# Fitting a helical minibinder to an Arf-GAP surface

A site that mixes aromatic rings, aliphatic side chains and lysines poses a problem of balance: a binder must cover the nonpolar surface while leaving polar groups with partners or access to water. Here that site belonged to an Arf-GAP domain-containing protein from Pentapetalae, and the binder was a 75-residue, three-helix minibinder.

Target sequence: MAASRRLRDLQSQAANKICVDCAQKNPQWASVSYGVFMCLECSGKHRGLGVHISFVRSVTLDSWSEIQIKKMEAGGNDKLNSFLSQYGIPKETDKFSLYQTWSKIL

Starting binder sequence: GEEEEAKRNIEIAALAIFIARVNMGTGDYDLETLKKALELLEKAKKSASPKMREIAEELMEEARELIEEVEEEMQ

The two are predicted to dock like this:
Amino acid sequence: MAASRRLRDLQSQAANKICVDCAQKNPQWASVSYGVFMCLECSGKHRGLGVHISFVRSVTLDSWSEIQIKKMEAGGNDKLNSFLSQYGIPKETDKFSLYQTWSKIL
Amino acid sequence: GEEEEAKRNIEIAALAIFIARVNMGTGDYDLETLKKALELLEKAKKSASPKMREIAEELMEEARELIEEVEEEMQ
Repeated sequence: MAASRRLRDLQSQAANKICVDCAQKNPQWASVSYGVFMCLECSGKHRGLGVHISFVRSVTLDSWSEIQIKKMEAGGNDKLNSFLSQYGIPKETDKFSLYQTWSKIL
Repeated sequence: GEEEEAKRNIEIAALAIFIARVNMGTGDYDLETLKKALELLEKAKKSASPKMREIAEELMEEARELIEEVEEEMQ
């Protein structure tokens, strides 16, 4: 299946229609590292973390490898938020402070 | 305080375990990240409230299962 069609299918999932890190709708950017979709503003913040923490791609402007598509399929906005909620971390948690702290530990 | 640090370590470990799961889906075995998550959880468990200790233990089980999977695949 072509990469663009697989990304479009992922974008059609309800959870992926809202930015993972804020309330903006219809995100067109992604972090391959977490397999999540995010808005332009949040994508800029992720780029500031460094590629080893969050590898940012544009759904429409970048080319996508099979490995990158597989990571998006393994992740998901709902999967990340559900996993964190399962372990007592509310969906409302400021994930940027977590990303930043993780980068400092590495 | 110590409890706040323990909560933070649990949150970071959960994120790290999620990253490792995403990486495993592509054959990118991230054993170091999983071991780091275990370190954070062991530290958090020592100073966590009873509720947070249960959460840390559940996450440690998740990490150990993933480590076993990685080690089996590397053989």

All structures and outcomes below came from computer prediction, and none was measured in a laboratory.

Initially, the binder's helix 1 ran from target Ser97 across Tyr34, Phe83 and Trp102 to Lys71. Helix 2 lay against target Trp102 and Ile105, and helix 3 against Phe83 and Tyr87. Each round altered the parent sequence, meaning the best design so far, and was compared with it. Substitutions always refer to the binder.

## The surface around target Phe83 and Tyr87

In round 1, the predicted effect of F18W was improved target engagement. In helix 1, Phe18 had rested against target Tyr34, Lys79, Leu80 and Phe83. Tryptophan kept these neighbors, reached Gly75 and hydrogen-bonded to the Tyr34 backbone. Its larger ring probably filled the space better while supplying a donor that phenylalanine lacks. F18W entered the parent sequence.

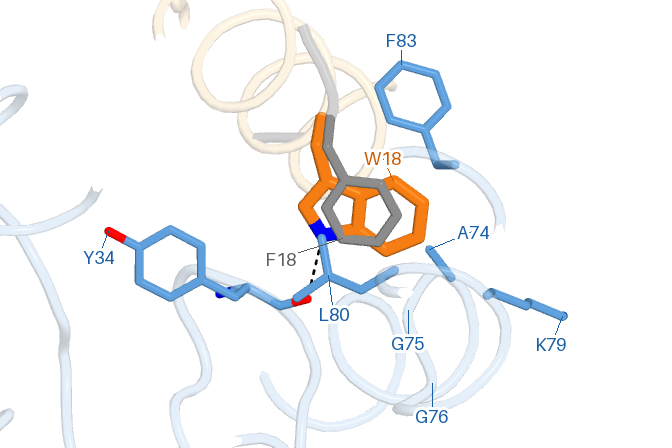
F18W beside target Tyr34, Gly75, Lys79, Leu80 and Phe83, with the old side chain gray, the new one orange and target residues blue. These views use one predicted model apiece and draw its polar contacts as dashes; the discussion ignores those that don't recur across predictions.

In round 2, the A14D variant was a weaker predicted binder than the parent sequence. Ala14, in helix 1, had only grazed target Phe83, Leu84, Tyr87 and Ile89. Aspartate pressed against Phe83 and Leu84, and binder Glu62 lost its hydrogen bond to Tyr87. Crowding a carboxylate against nonpolar groups was a plausible cost, and alanine stayed.

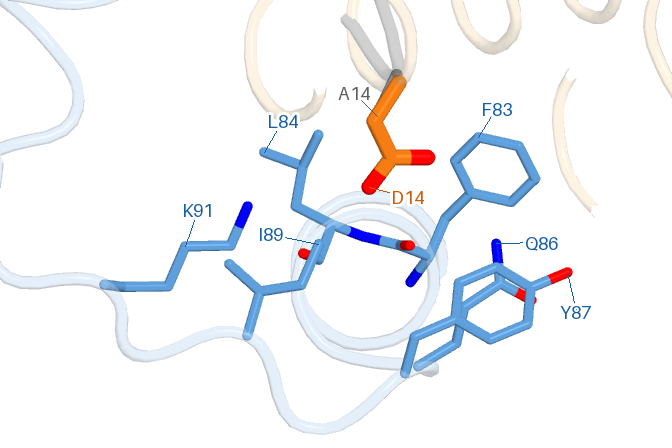
A14D with target Phe83, Leu84, Tyr87 and Ile89.

In round 3, modelling suggested that W18D rendered the binder far less potent at binding. Aspartate still touched target Leu80 and Phe83 but gave up Tyr34, Gly75, Lys79 and the backbone hydrogen bond. A short, charged side chain presumably left this largely nonpolar space unfilled, so tryptophan was retained.

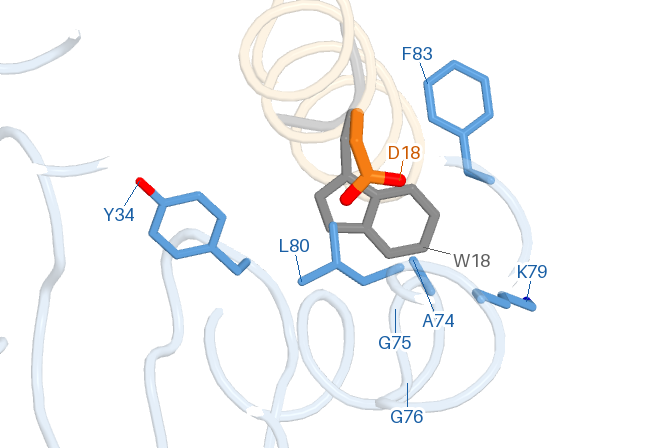
W18D with target Tyr34, Gly75, Lys79, Leu80 and Phe83.

In round 4, the I10V variant's predicted affinity was maintained. Ile10, in helix 1, had merely brushed target Tyr87, and valine made no lasting contact, so the missing methylene apparently mattered little. The parent sequence was unchanged.

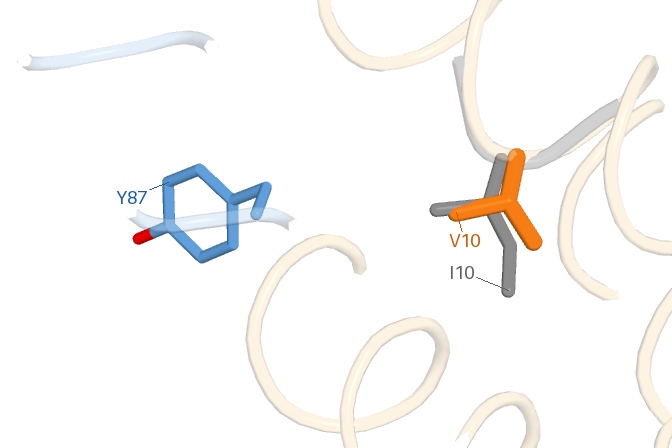
I10V near target Tyr87.

In round 5, L59V appeared detrimental to modelled binding and was dropped. Both side chains reached target Tyr87 from helix 3, so the contacts offered no clear explanation. Valine's shorter reach or lower helix propensity may have been responsible.

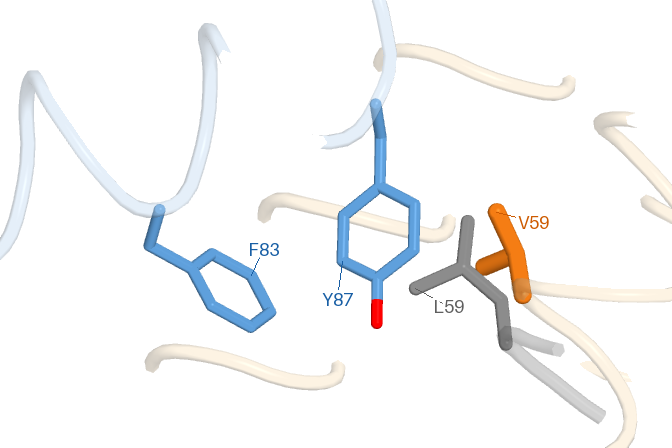
L59V with target Phe83 and Tyr87.

## Along the binder's first helix

In round 6, R8L+R21Y+L40M left predicted engagement comparable to that of the parent sequence. Near the start of helix 1, leucine forfeited the hydrogen bonds from Arg8 to target Ser97 and Thr101. Further along, Tyr21 kept arginine's contact with Phe83, while Met40 in helix 2 kept leucine's with Ile105. Gains and losses may have cancelled, and none of the substitutions was adopted.

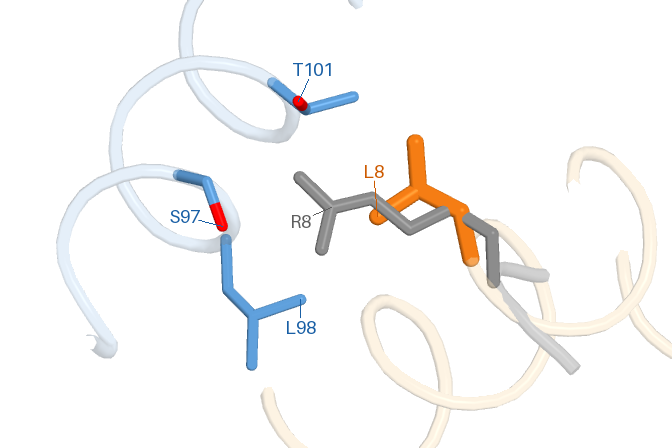
R8L with target Ser97, Leu98 and Thr101.

In round 7, the N23Q variant was predicted to be about as effective a binder as the parent sequence. Late in helix 1, either amide hydrogen-bonded to target Lys71. The longer glutamine also leaned against that lysine, without evident benefit, and asparagine remained.

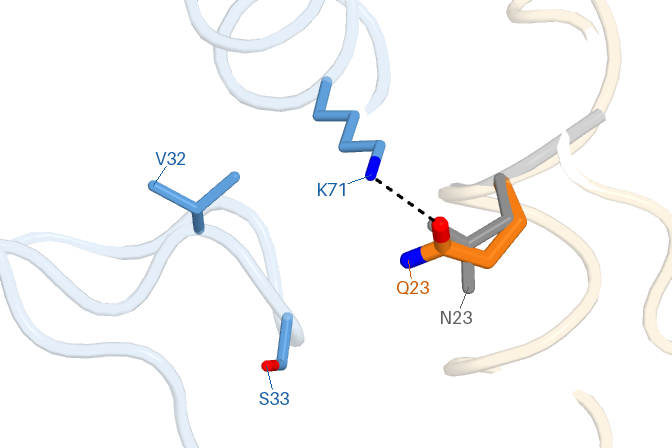
N23Q with target Val32, Ser33 and Lys71.

In round 8, R21L was predicted to make the binder more potent at binding. Arginine and leucine both lay against target Phe83, so the gain did not come from a new partner. Leucine probably suited the ring better, covering it without bringing a charge alongside. R21L joined the parent sequence.

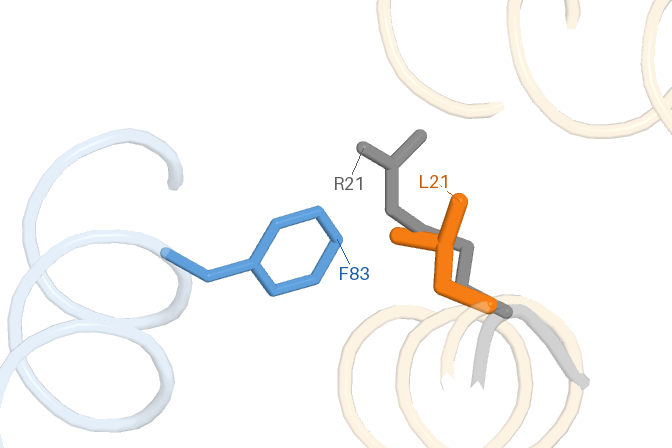
R21L beside target Phe83.

In round 9, the computed affinity of the L15I+T26A+M52L variant increased. Leu15, midway along helix 1, had touched target Tyr34, Leu98, Tyr99 and Trp102, whereas isoleucine met Leu84 and Leu98. At the helix's end, Ala26 settled against Lys70 and Lys71, which threonine had by then only skimmed. Position 52, in helix 3, had no persistent target contact either way. The fit may have become closer, but no single substitution could be credited, and all three were carried forward.

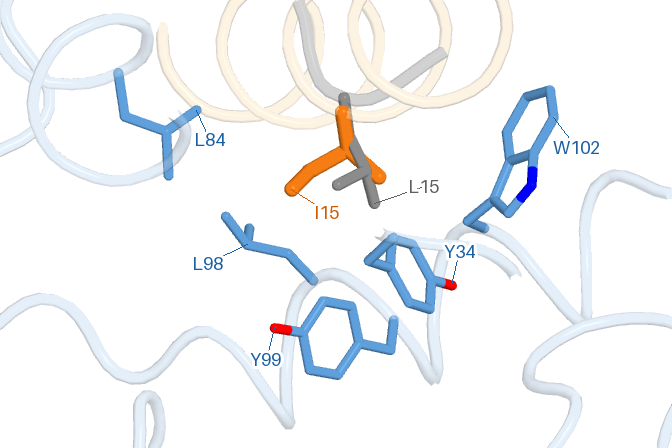
L15I with target Tyr34, Leu84, Leu98, Tyr99 and Trp102.

In round 10, I10T+E11Q+L40M appeared detrimental to predicted binding and was discarded. Position 10 stayed clear of the target, Gln11 in helix 1 touched Ile89 and Leu98 as glutamate had, and Met40 still met Ile105. These unchanged contacts did not account for the decline.

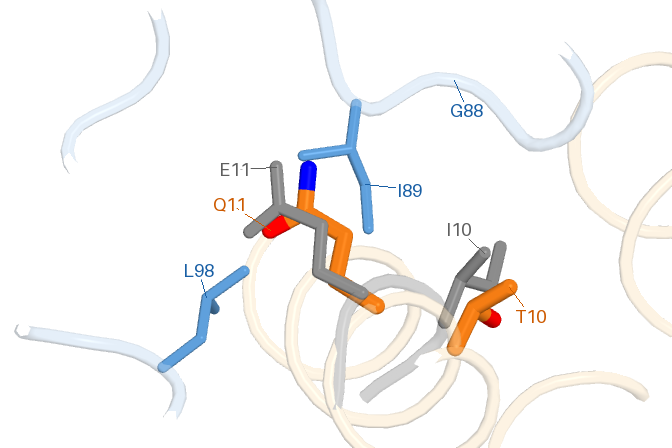
E11Q and I10T with target Gly88, Ile89 and Leu98.

In round 11, I15S+L21A+L40E greatly reduced predicted engagement. Ser15 traded target Leu84 and Leu98 for contact and a hydrogen bond with Trp102. Ala21 fell short of Phe83, and Glu40 scarcely reached Ile105. Binder Thr33 and Lys36 also lost Trp102, while Arg8 came close to the like-charged target Lys104. Removing so much nonpolar surface probably outweighed the new bond, although the individual costs could not be separated. The parent sequence stood.

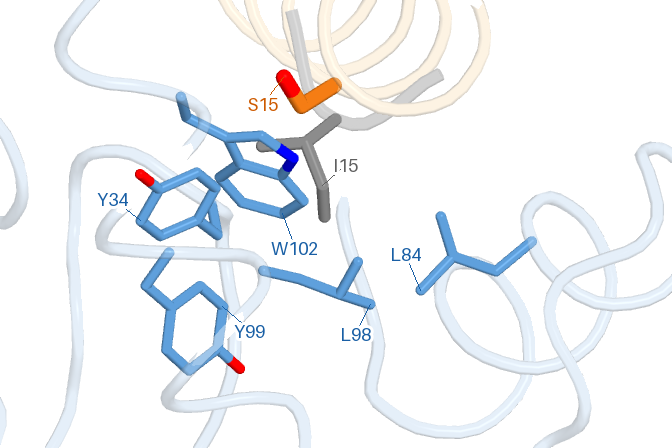
I15S with target Tyr34, Leu84, Leu98, Tyr99 and Trp102.

In round 12, the I19Q variant was roughly the equal of the parent sequence in predicted binding. Ile19, in helix 1, had nestled against target Tyr34 and Trp102. Glutamine kept Tyr34 and hydrogen-bonded to Trp102, which perhaps repaid the cost of placing an amide there. It was not adopted.

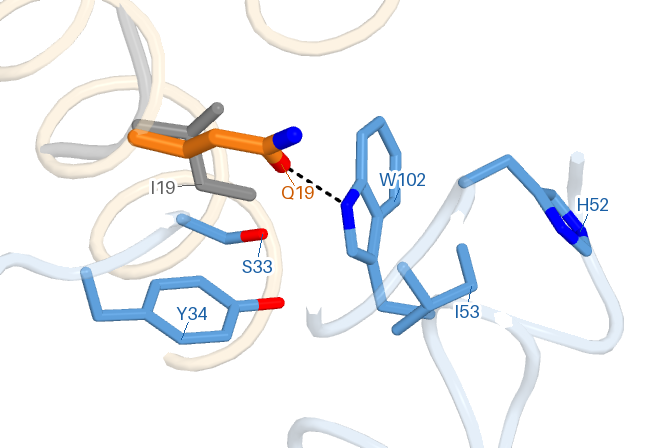
I19Q with target Ser33, Tyr34 and Trp102.

In round 13, E11Q alone was predicted to make the binder less potent at binding. Contact with target Ile89 and Leu98 again persisted, leaving the cause uncertain. The negative charge may have aided longer-range attraction or stabilized the binder's own helix. This substitution could also have explained round 10, and glutamate was kept.

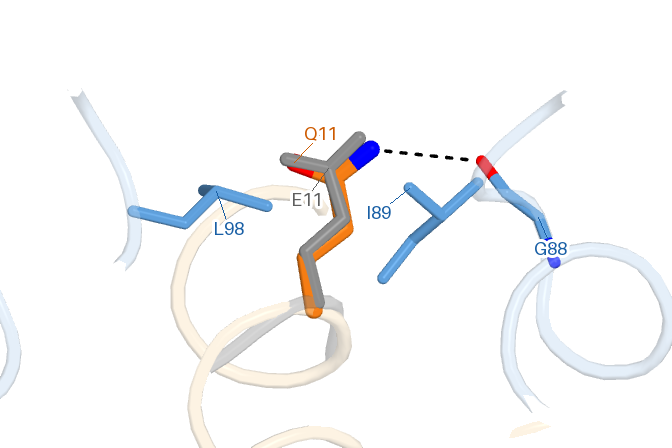
E11Q with target Gly88, Ile89 and Leu98.

In round 14, the A14Q variant's predicted affinity decreased. Where alanine had made only glancing contact, glutamine lay against target Leu84 and hydrogen-bonded to the backbone of Phe83 and Leu84. Since this neutral residue also fared poorly, charge was unlikely to be the whole problem at position 14. Alanine stayed.

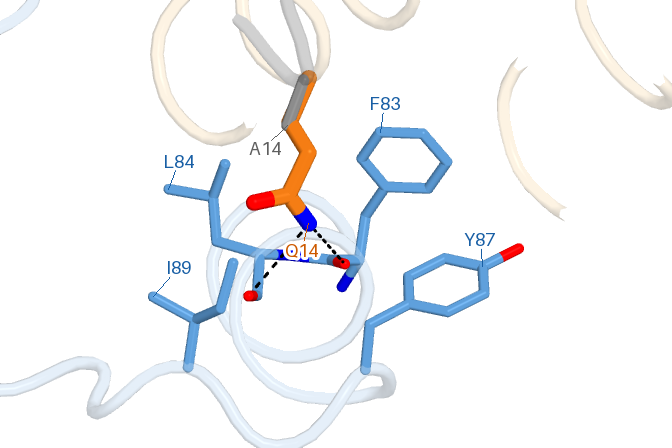
A14Q with target Phe83, Leu84, Tyr87 and Ile89.

In round 15, A26V appeared inconsequential for modelled binding and was not retained. Valine met target Lys70 and Lys71 as alanine had, although binder Val22 lost touch with Tyr34. The flexible lysines presumably accommodated either small side chain.

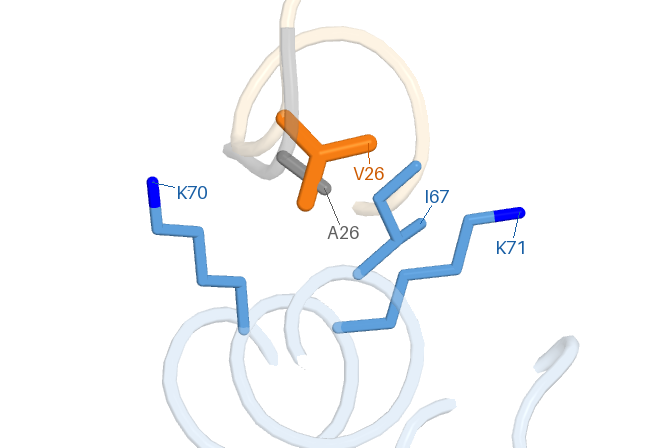
A26V with target Ile67, Lys70 and Lys71.

In round 16, the predicted effect of A14I was reduced engagement, and it was set aside. Isoleucine made fuller contact than alanine with target Phe83, Tyr87 and Ile89, but binder Ile15 lost Leu84. Charged, polar and nonpolar replacements had now all fared worse, suggesting that alanine's small size let the helix sit close.

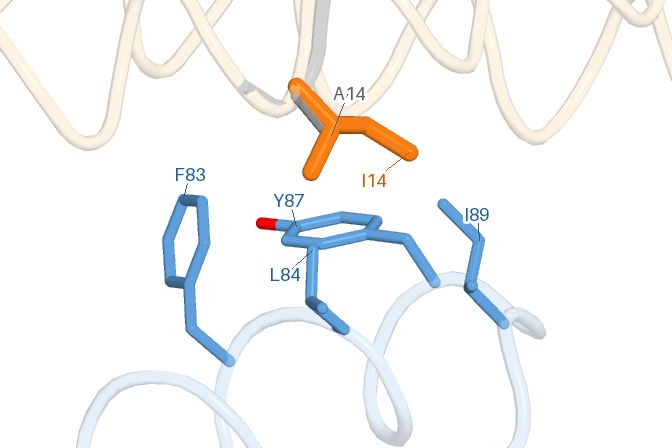
A14I with target Phe83, Leu84, Tyr87 and Ile89.

## Helix 3 and the edges of the interface

In round 17, the E58Q variant was predicted to bind about as well as the parent sequence, which was kept. Glutamine in helix 3 rested against target Tyr87, which glutamate had hardly reached. Neither the added contact nor the lost charge seemed important at this margin.

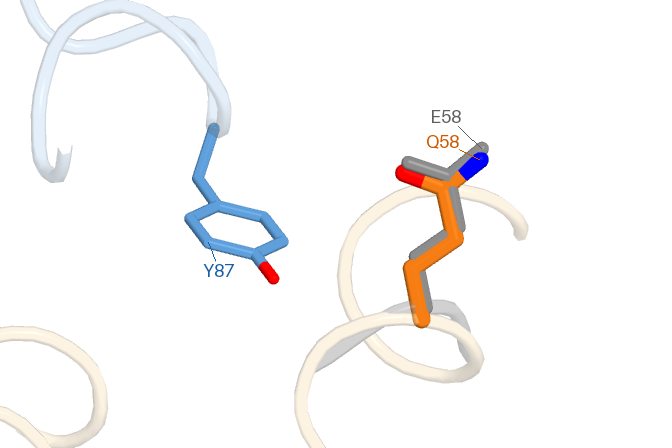
E58Q beside target Tyr87.

In round 18, modelling suggested that V22R+I55Y+E62D made the binder less potent at binding. Val22, in helix 1, had touched target Tyr34 and Lys71. Arginine extended to Gly35, Ala74 and Gly75 and hydrogen-bonded to the backbone of Val32, Ser33 and Lys71. In helix 3, Tyr55 added Gly88 to the existing Tyr87 contact, and Asp62 hydrogen-bonded to Tyr87, which glutamate had by then only grazed. However, binder Trp18 no longer packed against Tyr34, and Asn23 lost its bond to Lys71. The new interactions may have displaced better ones, and the set was rejected.

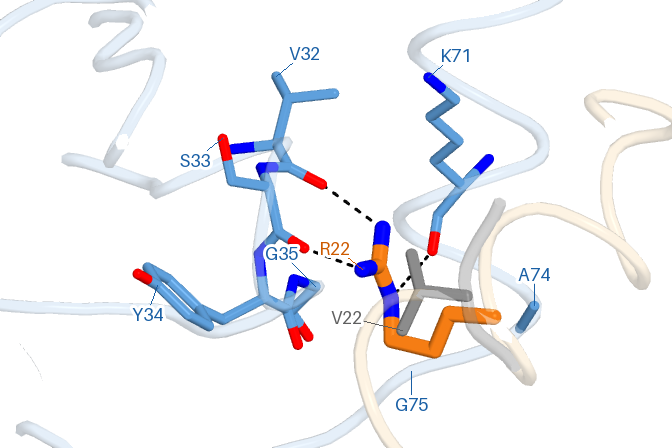
V22R with target Val32, Ser33, Tyr34, Gly35, Lys71, Ala74 and Gly75.

In round 19, the predicted affinity of the R8D+E11Q+D28N variant decreased, leaving the parent sequence in place. Asp8 lost arginine's hold on target Ser97, Leu98 and Thr101, while Gln11 kept its neighbors. In the loop after helix 1, Asn28 gave up aspartate's salt bridge to Lys71. These losses may have contributed, but E11Q had been unfavorable by itself.

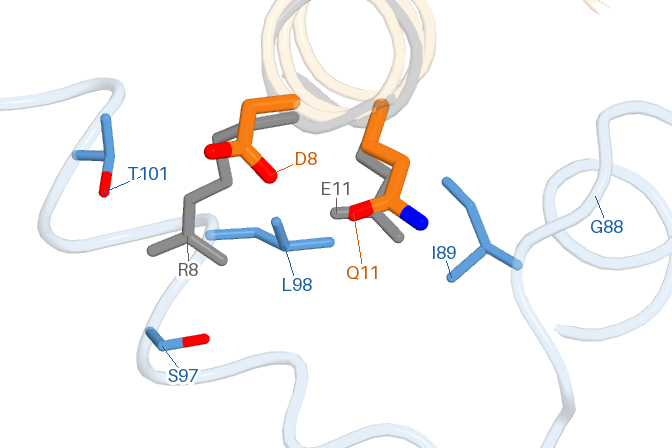
E11Q and R8D with target Ile89, Ser97, Leu98 and Thr101.

## What the target's surface favored

The best design carried L15I+F18W+R21L+T26A+M52L. Its predicted binding was far better than that of the starting design, and its interface was modelled with confidence.

Final binder sequence: GEEEEAKRNIEIAAIAIWIALVNMGAGDYDLETLKKALELLEKAKKSASPKLREIAEELMEEARELIEEVEEEMQ

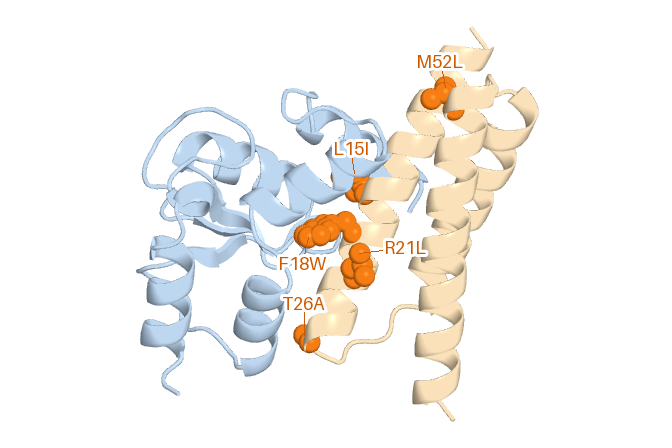
The final complex, with the target pale blue, the binder pale orange and side chains that differ from the start as orange spheres.

The predictions favored a largely nonpolar face on the binder's helix 1. They preferred tryptophan at position 18, to fill the space by target Leu80 and Phe83 and bond to the Tyr34 backbone, along with leucine at 21 against Phe83 and alanine at 14. Ile15 against target Leu84 and Leu98 belonged to the best combination, although it was never tested alone.

At the margins, the predictions favored Glu11 over glutamine and Leu59 over valine. Binder Ile12, Ala16 and Leu40 covered the patch formed by target Trp102 and Ile105, while Arg8, Asn23 and Asp28 supplied polar contacts whose individual worth remained unsettled. Positions 10, 19, 23, 26 and 58 tolerated the single substitutions tried.

The predictions argued against enlarging position 14, placing a small charged residue at 18, or stripping nonpolar bulk from 15, 21 and 40 together. They favored added hydrogen bonds only where the surrounding fit appeared to be preserved.